Designing a minibinder against FliT

The target is the flagellar protein FliT from Nitrospirota: MSLRGGNSQADIVRLTKTAVEAAERGQWDAVARYYDERGALLAAMQTPLQEASDLLKLDEQIRDRVRTAQAVLVSLLGEAAATRQRLHGLQQRLGGQPSTPVTVSMKA

The starting binder has 72 residues: NFISIFRELFIYLLSQLKSFYDEWSEDILDDMIEKFKDMGDDDAAEEVYEAKKLRRKVRKILKKSKHFFNFN

Modelled complex:
Amino acid sequence: MSLRGGNSQADIVRLTKTAVEAAERGQWDAVARYYDERGALLAAMQTPLQEASDLLKLDEQIRDRVRTAQAVLVSLLGEAAATRQRLHGLQQRLGGQPSTPVTVSMKA
Amino acid sequence: NFISIFRELFIYLLSQLKSFYDEWSEDILDDMIEKFKDMGDDDAAEEVYEAKKLRRKVRKILKKSKHFFNFN
């Protein structure tokens, strides 16, 4: 079934370039949608894909942006985890400043 | 395909950052800073202030990524 006058190669290139633009904007749900559409065209393709090296370069741009975004989040989460431990220790030094007096047991 | 897997990881990482952000509200951190200052423990107050700066950085990331949280 032809989707746009039968030129699946042009649609695959367009979808990939549009996905790069979406990735540049951080629109990852759109990137996923474009890749799903591209996957359907690729699965239906009965001829060899042309410009495969150009498409792989675009895919690499998207993967690089994903890696960068994930690295930033992982690094920030590591900082947050360390800071959370320090804050808990500092909060304990304040005795949790509840109105309840400290008892001899300390386990109550 | 693989982007869907990455999207799930993004949402997970962002939810973990949001958990930190919500647990350590600005009011909690400000109260801790004041209490350590009242005790004369300026080093501890500075540690809490650094945590406040980290919280602001997390807020910026969560704000930029609001799209992931609200796409339902």

The site is largely helical. It runs from a patch around the target's Trp28, Val31 and Ala32 along a strip of Val66, Leu73, Leu76, Leu77, Leu87, Leu90 and Leu94, flanked by the charged Glu79, Arg84 and Arg93. The binder meets it with three helices and neighbouring loops. All structures and effects here are computed, from comparisons of predicted interfaces, and none is measured. Each mutant is built on the running best and compared with it.

1. What happens with F36M in helix 2 and K57M in helix 3? Predicted binding is about the same. The binder's Met36 covers the target's Leu90 and Leu94 as phenylalanine does. Met57 still lies against the target's Leu76 but cannot form lysine's salt bridge to Glu79, a loss with no evident net cost. The starting design remains the running best.

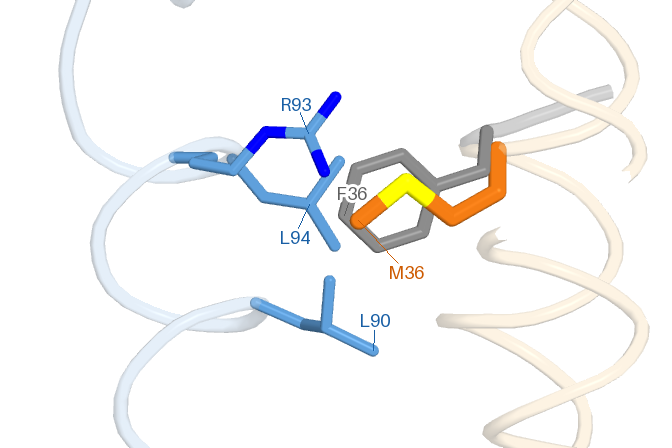
F36M beside the target's Leu90, Arg93 and Leu94, with the old side chain gray, the new one orange and target residues blue. In every panel, a dashed line is a polar contact in that particular model; a bond that most other predictions lack is treated as absent in the text.

2. How do R7L and L9R, both in helix 1, affect the design? Predicted affinity increases. The binder's Arg7 only grazes the target's Asp29, whereas Leu7 rests against Trp28, whose broad ring suits a nonpolar partner. Position 9 stays marginal, with arginine brushing the target's Gln70 and Val74. Leu7 is the likelier source of the gain, though the two are not separated. Both are carried forward.

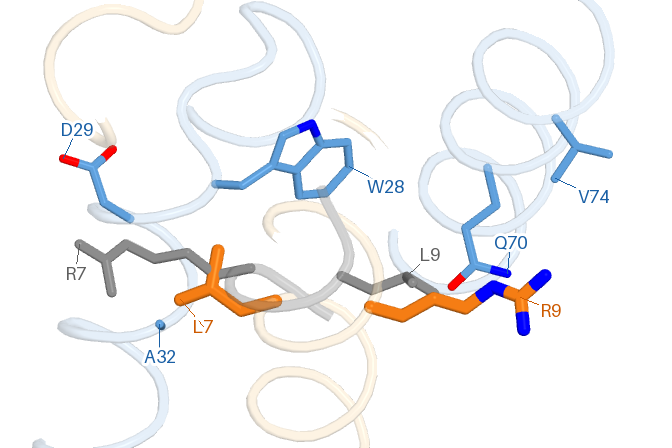
R7L and L9R with the target's Trp28, Asp29, Ala32, Gln70 and Val74.

3. What comes of W24F, in the loop after helix 1, with I61V in helix 3? The mutant scores level with the running best. The binder's smaller ring at 24 keeps the target's Leu87 and His88 and trades Gln91 for Arg84, while Val61 settles against Leu76. Both mutations preserve the character of the side chain, which may explain the tolerance. Neither is kept.

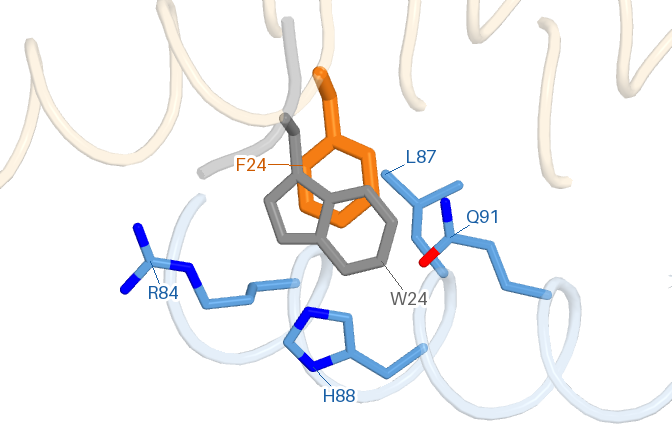
W24F with the target's Arg84, Leu87, His88 and Gln91.

4. How does the binder fare with F6I in helix 1 and E47L in helix 3? Predicted binding is weaker. The binder's Phe6 lies against the target's Trp28, Val66 and Gln70; isoleucine keeps Val66 and makes a backbone hydrogen bond with Gln70, but loses Trp28. Leu47 meets the target's Leu90 just as glutamate does. Reduced cover of Trp28 may contribute, but the contacts do not settle the cause. Both are dropped.

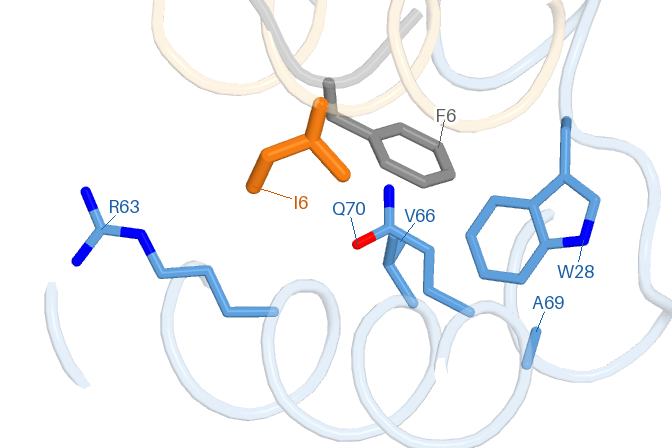
F6I with the target's Trp28, Arg63, Val66, Ala69 and Gln70.

5. What about F2H near the N terminus, L14V in helix 1 and F36Q in helix 2? This mutant scores below the running best. The binder's Phe2 rests on the target's Tyr35, Ile62 and Arg63, but histidine finds no stable partner. Gln36 keeps the target's Leu94 while giving up Leu90 and Arg93, and Val14 still reaches Leu73. Replacing nonpolar rings with polar groups plausibly costs burial. The set is discarded.

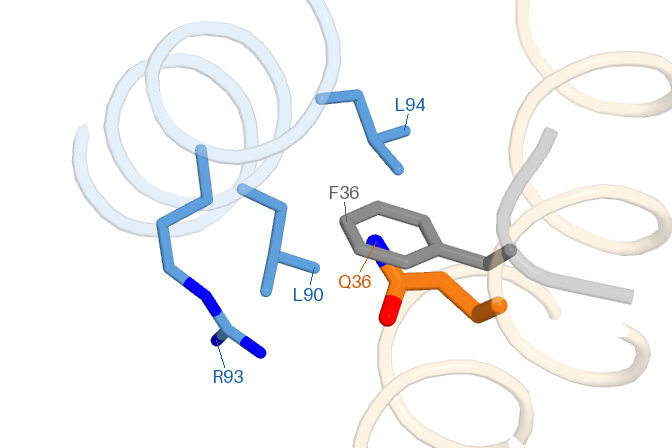
F36Q with the target's Leu90, Arg93 and Leu94.

6. What do E23N in helix 1 and M39F in helix 2 do? Predicted affinity hardly moves. The binder's Glu23 forms a salt bridge with the target's Arg84 and a hydrogen bond with His88, and the shorter, neutral asparagine holds neither. Phe39 gains a contact with the target's Gln97. Either these polar links add little or the new contact offsets their loss. The running best stands.

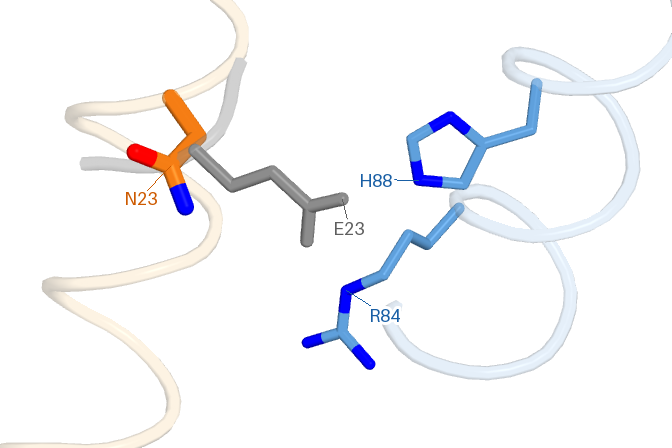
E23N with the target's Arg84 and His88.

7. Where do L13A, F36L and I61E, one in each helix, leave the design? Predicted binding is essentially unchanged. Small as it is, the binder's Ala13 touches the target's Leu73 and Leu77. Leu36 retains Leu94 but loses Leu90 and Arg93, and Glu61 lies along the target's Val72 and Leu76, presumably through its nonpolar stem. These positions seem accommodating, but no mutation is retained.

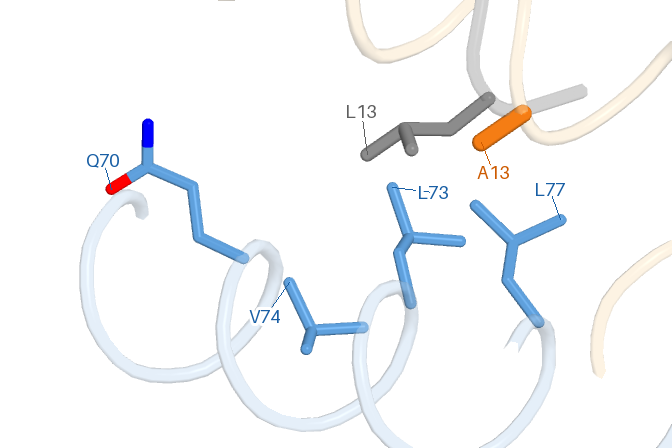
L13A with the target's Gln70, Leu73, Val74 and Leu77.

8. And if F36L comes with R9K in helix 1 and H67Q in helix 3? The mutant scores about even with the running best. The binder's Lys9 only skims the target's Gln70, and Gln67 skims Gly26, so both remain peripheral. Leu36 again holds just Leu94, while the binder's Ala44 picks up the target's Leu90, perhaps compensating. Nothing is carried forward.

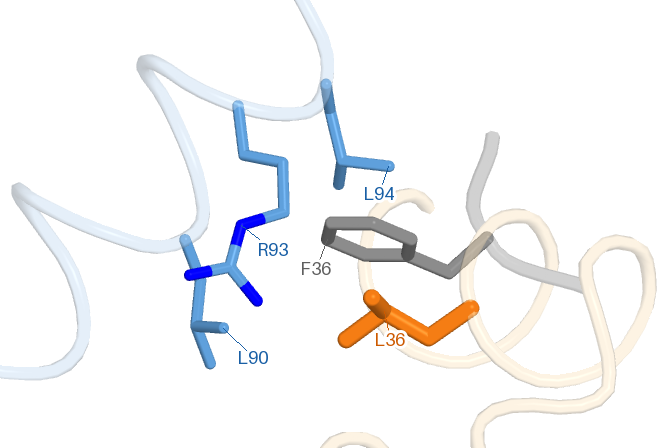
F36L with the target's Leu90, Arg93 and Leu94.

9. What follows from S19D in helix 1 and R59K in helix 3? Predicted affinity stays about where it is. Neither binder position has a lasting contact with the target before or after, so the added negative charge and the exchange of basic side chains probably have little to act on. Both are set aside.

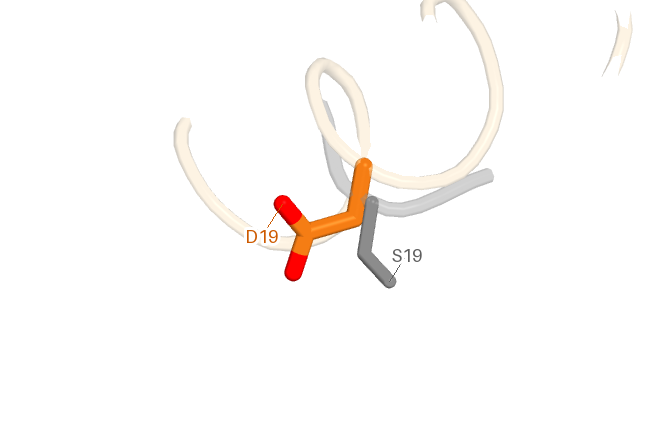
S19D, with no target residue close enough to be drawn.

10. How does the N-terminal region respond to I3L, F6P and I11K? Predicted binding is much as before, although the contacts rearrange. Binder position 3 leaves the target's Val31 and Ala32 for Asp59, Ile62 and Arg63, keeping Tyr35. Pro6 retains only Val66, and Lys11 stays clear of the target. The binder's Ile5 and Leu7 move onto the vacated patch, which may balance the losses. The running best is unchanged.

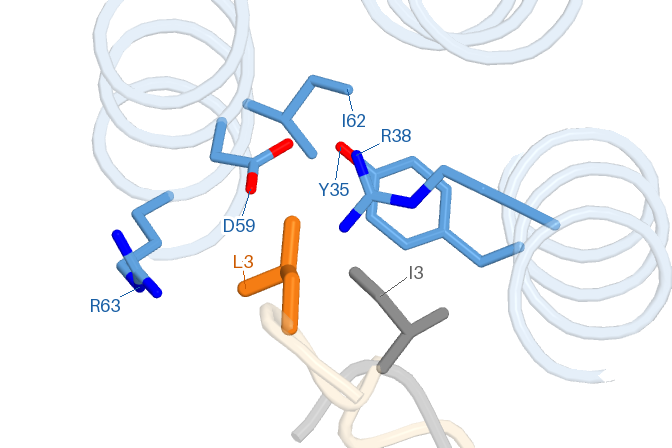
I3L, with the old binder laid onto the new pose, beside the target's Tyr35, Arg38, Asp59, Ile62 and Arg63.

11. What is the effect of K57R and S65N in helix 3? Predicted binding is stronger. The binder's Arg57 keeps the salt bridge to the target's Glu79 but no longer lies on Leu76. Asn65 just reaches the target's Gly26, where serine has no regular partner. Arginine's broad charged group may pair better with glutamate, yet these small contact changes do not clearly explain the gain. Both mutations join the running best.

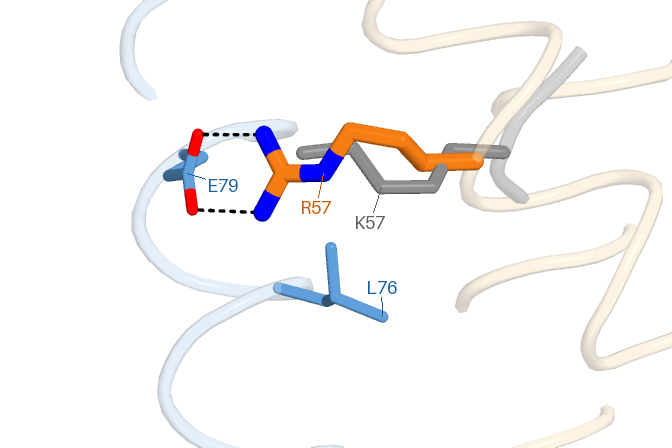
K57R with the target's Leu76 and Glu79.

12. What results from L17F in helix 1 and A44T in helix 3? Predicted affinity decreases sharply. The binder's Phe17 adds the target's Leu73 to the Leu76 and Leu77 that leucine already covers, while the binder's Leu14 loses Leu73. Thr44 sits more firmly on the target's Leu90 than alanine does. The ring may crowd a closely fitted stretch, or threonine may suit the helix poorly, but the contacts alone do not explain so large a fall. Neither is kept.

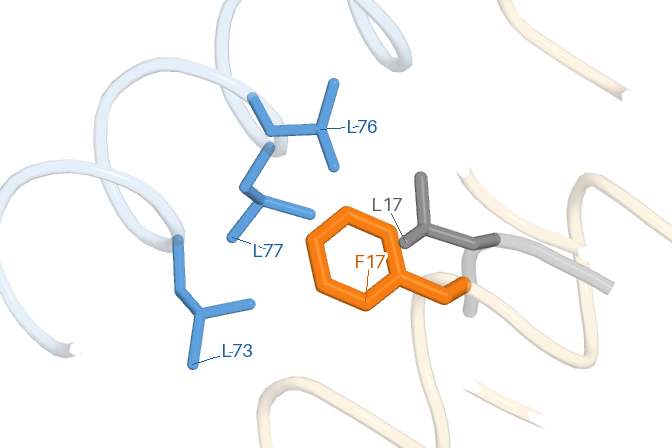
L17F with the target's Leu73, Leu76 and Leu77.

13. What if I3L and F6P are combined with F10I in helix 1? The mutant scores above the running best. The binder's Phe10 touches the target's Trp28 and Leu73; isoleucine keeps these and adds Val66 and Gln70, from which Pro6 largely withdraws. Leu3 moves to the target's Arg63, the binder's Leu7 spreads onto Val31 and Ala32, and Phe2 leaves its old partners. Since I3L and F6P bring no gain in mutant 10, Ile10 may be what makes the rearrangement pay, though the backgrounds differ. All three are carried forward.

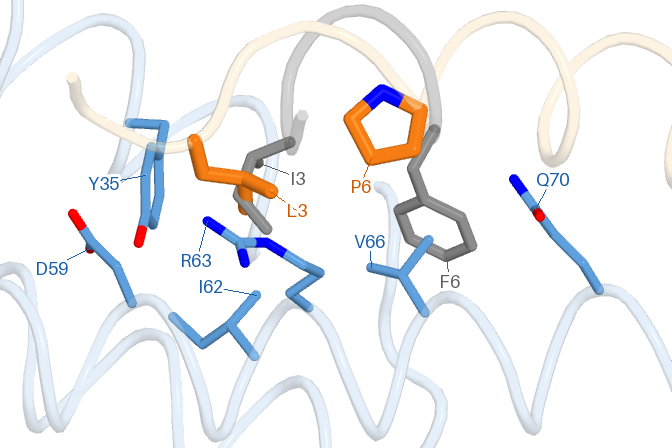
I3L and F6P, with the old binder laid onto the new pose, beside the target's Tyr35, Asp59, Ile62, Arg63, Val66 and Gln70.

14. How does the reversal I10F fare alongside F36L and, near the C terminus, F68M? Predicted binding is weaker. The binder's Phe10 trades the target's Val66 for Ala69, Met68 loses the phenylalanine's contact with Ala32, and Leu36 gives up Leu90. Because F36L appears in earlier mutants without a net penalty, a poorer fit around the target's Trp28, from position 10 or 68, seems likelier. The mutations are dropped.

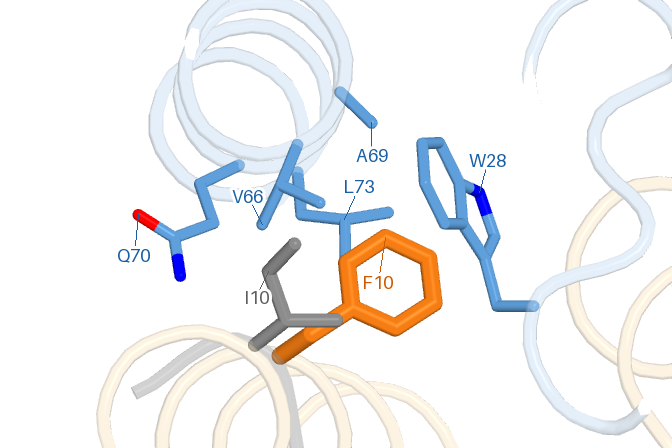
I10F with the target's Trp28, Val66, Ala69, Gln70 and Leu73.

15. What happens when L7A and E23D shorten side chains in helix 1? Predicted affinity decreases. The binder's Leu7 spans the target's Trp28, Val31 and Ala32, and alanine holds none of them. Asp23 keeps the salt bridge to the target's Arg84 but loses His88, and the binder's Lys64 and Lys66 lose hydrogen bonds to Arg25 and Asp29. As mutant 6 tolerates a greater loss at 23, suspicion falls on Ala7. The running best stays.

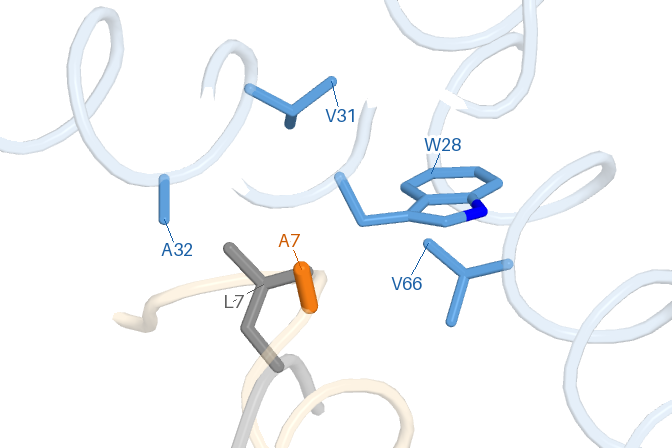
L7A with the target's Trp28, Val31, Ala32 and Val66.

16. What do F2Q, L7Q and E47S, spread from the N terminus to helix 3, bring? The mutant scores below the running best. The binder's Gln7 keeps only the target's Ala32, Gln2 loses the phenylalanine's hold on Leu56, and Ser47 is left grazing Arg86 and Leu90. A polar amide is probably a poor match for the Trp28 patch, although any of these losses could contribute. None is retained.

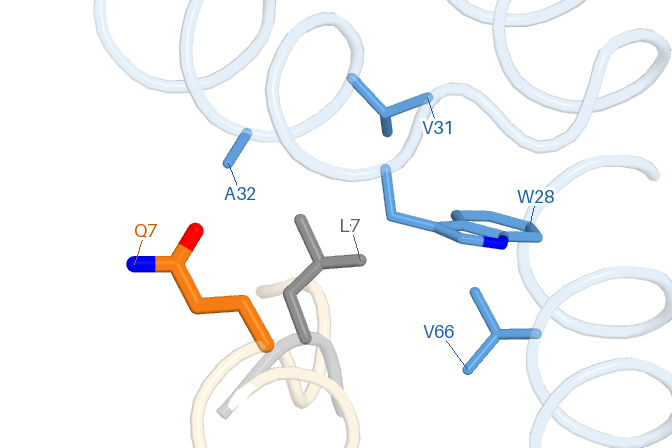
L7Q with the target's Trp28, Val31, Ala32 and Val66.

17. How do E23M in helix 1 and A44L in helix 3 compare? Predicted binding is about equal to that of the running best. The binder's Met23 lies against the target's Arg84 without the salt bridge or the bond to His88. Leu44 reaches the target's Leu90 and Arg93, while the binder's Glu47 and Asp41 lose their respective contacts with them. New packing apparently balances what is lost, and neither mutation is kept.

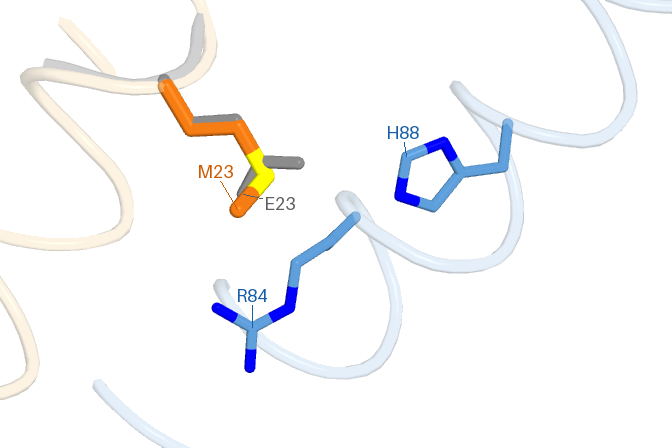
E23M with the target's Arg84 and His88.

The overall best is mutant 13, which carries I3L, F6P, R7L, L9R, F10I, K57R and S65N. Its interface is confidently modelled, and its predicted binding is far stronger than the starting design's: NFLSIPLERIIYLLSQLKSFYDEWSEDILDDMIEKFKDMGDDDAAEEVYEAKKLRRRVRKILKKNKHFFNFN

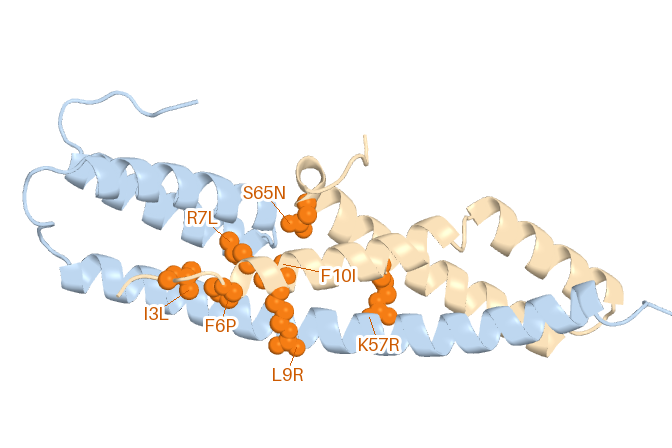
The final complex, with the target pale blue, the binder pale orange and side chains that differ from the start as orange spheres.

What does this target want from a binder? The predictions favor nonpolar cover around the target's Trp28, Val31, Ala32 and Val66, supplied by the binder's Leu7, Ile10 and Phe68. Position 7 has the most consistent evidence: leucine arrives with a gain, and alanine and glutamine each accompany a loss. Nearby, the binder's Lys64 and Asn65 make hydrogen bonds to the target's backbone between Arg25 and Asp29.

Along the long helix, the models favor aliphatic side chains at binder positions 13, 14 and 17 against the target's Leu73, Leu76 and Leu77. Further on, Phe20, Trp24, Met32 and Phe36 cover the stretch from the target's Ala80 to Leu94. Position 36 accepts methionine or leucine, and 24 accepts phenylalanine. Arg57 opposite the target's Glu79 belongs to an improving pair, but the salt bridges from positions 23 and 57 can each be lost without a net predicted cost.

The predictions argue against small or polar residues at binder position 7, and above all against Phe17 with Thr44, where the tolerance of Leu44 points tentatively to the ring at 17. Polar replacements for Phe2 and any replacement for Glu47 also occur only in mutants predicted to be weaker. Because mutations always come in groups, each of these single-position lessons is an inference.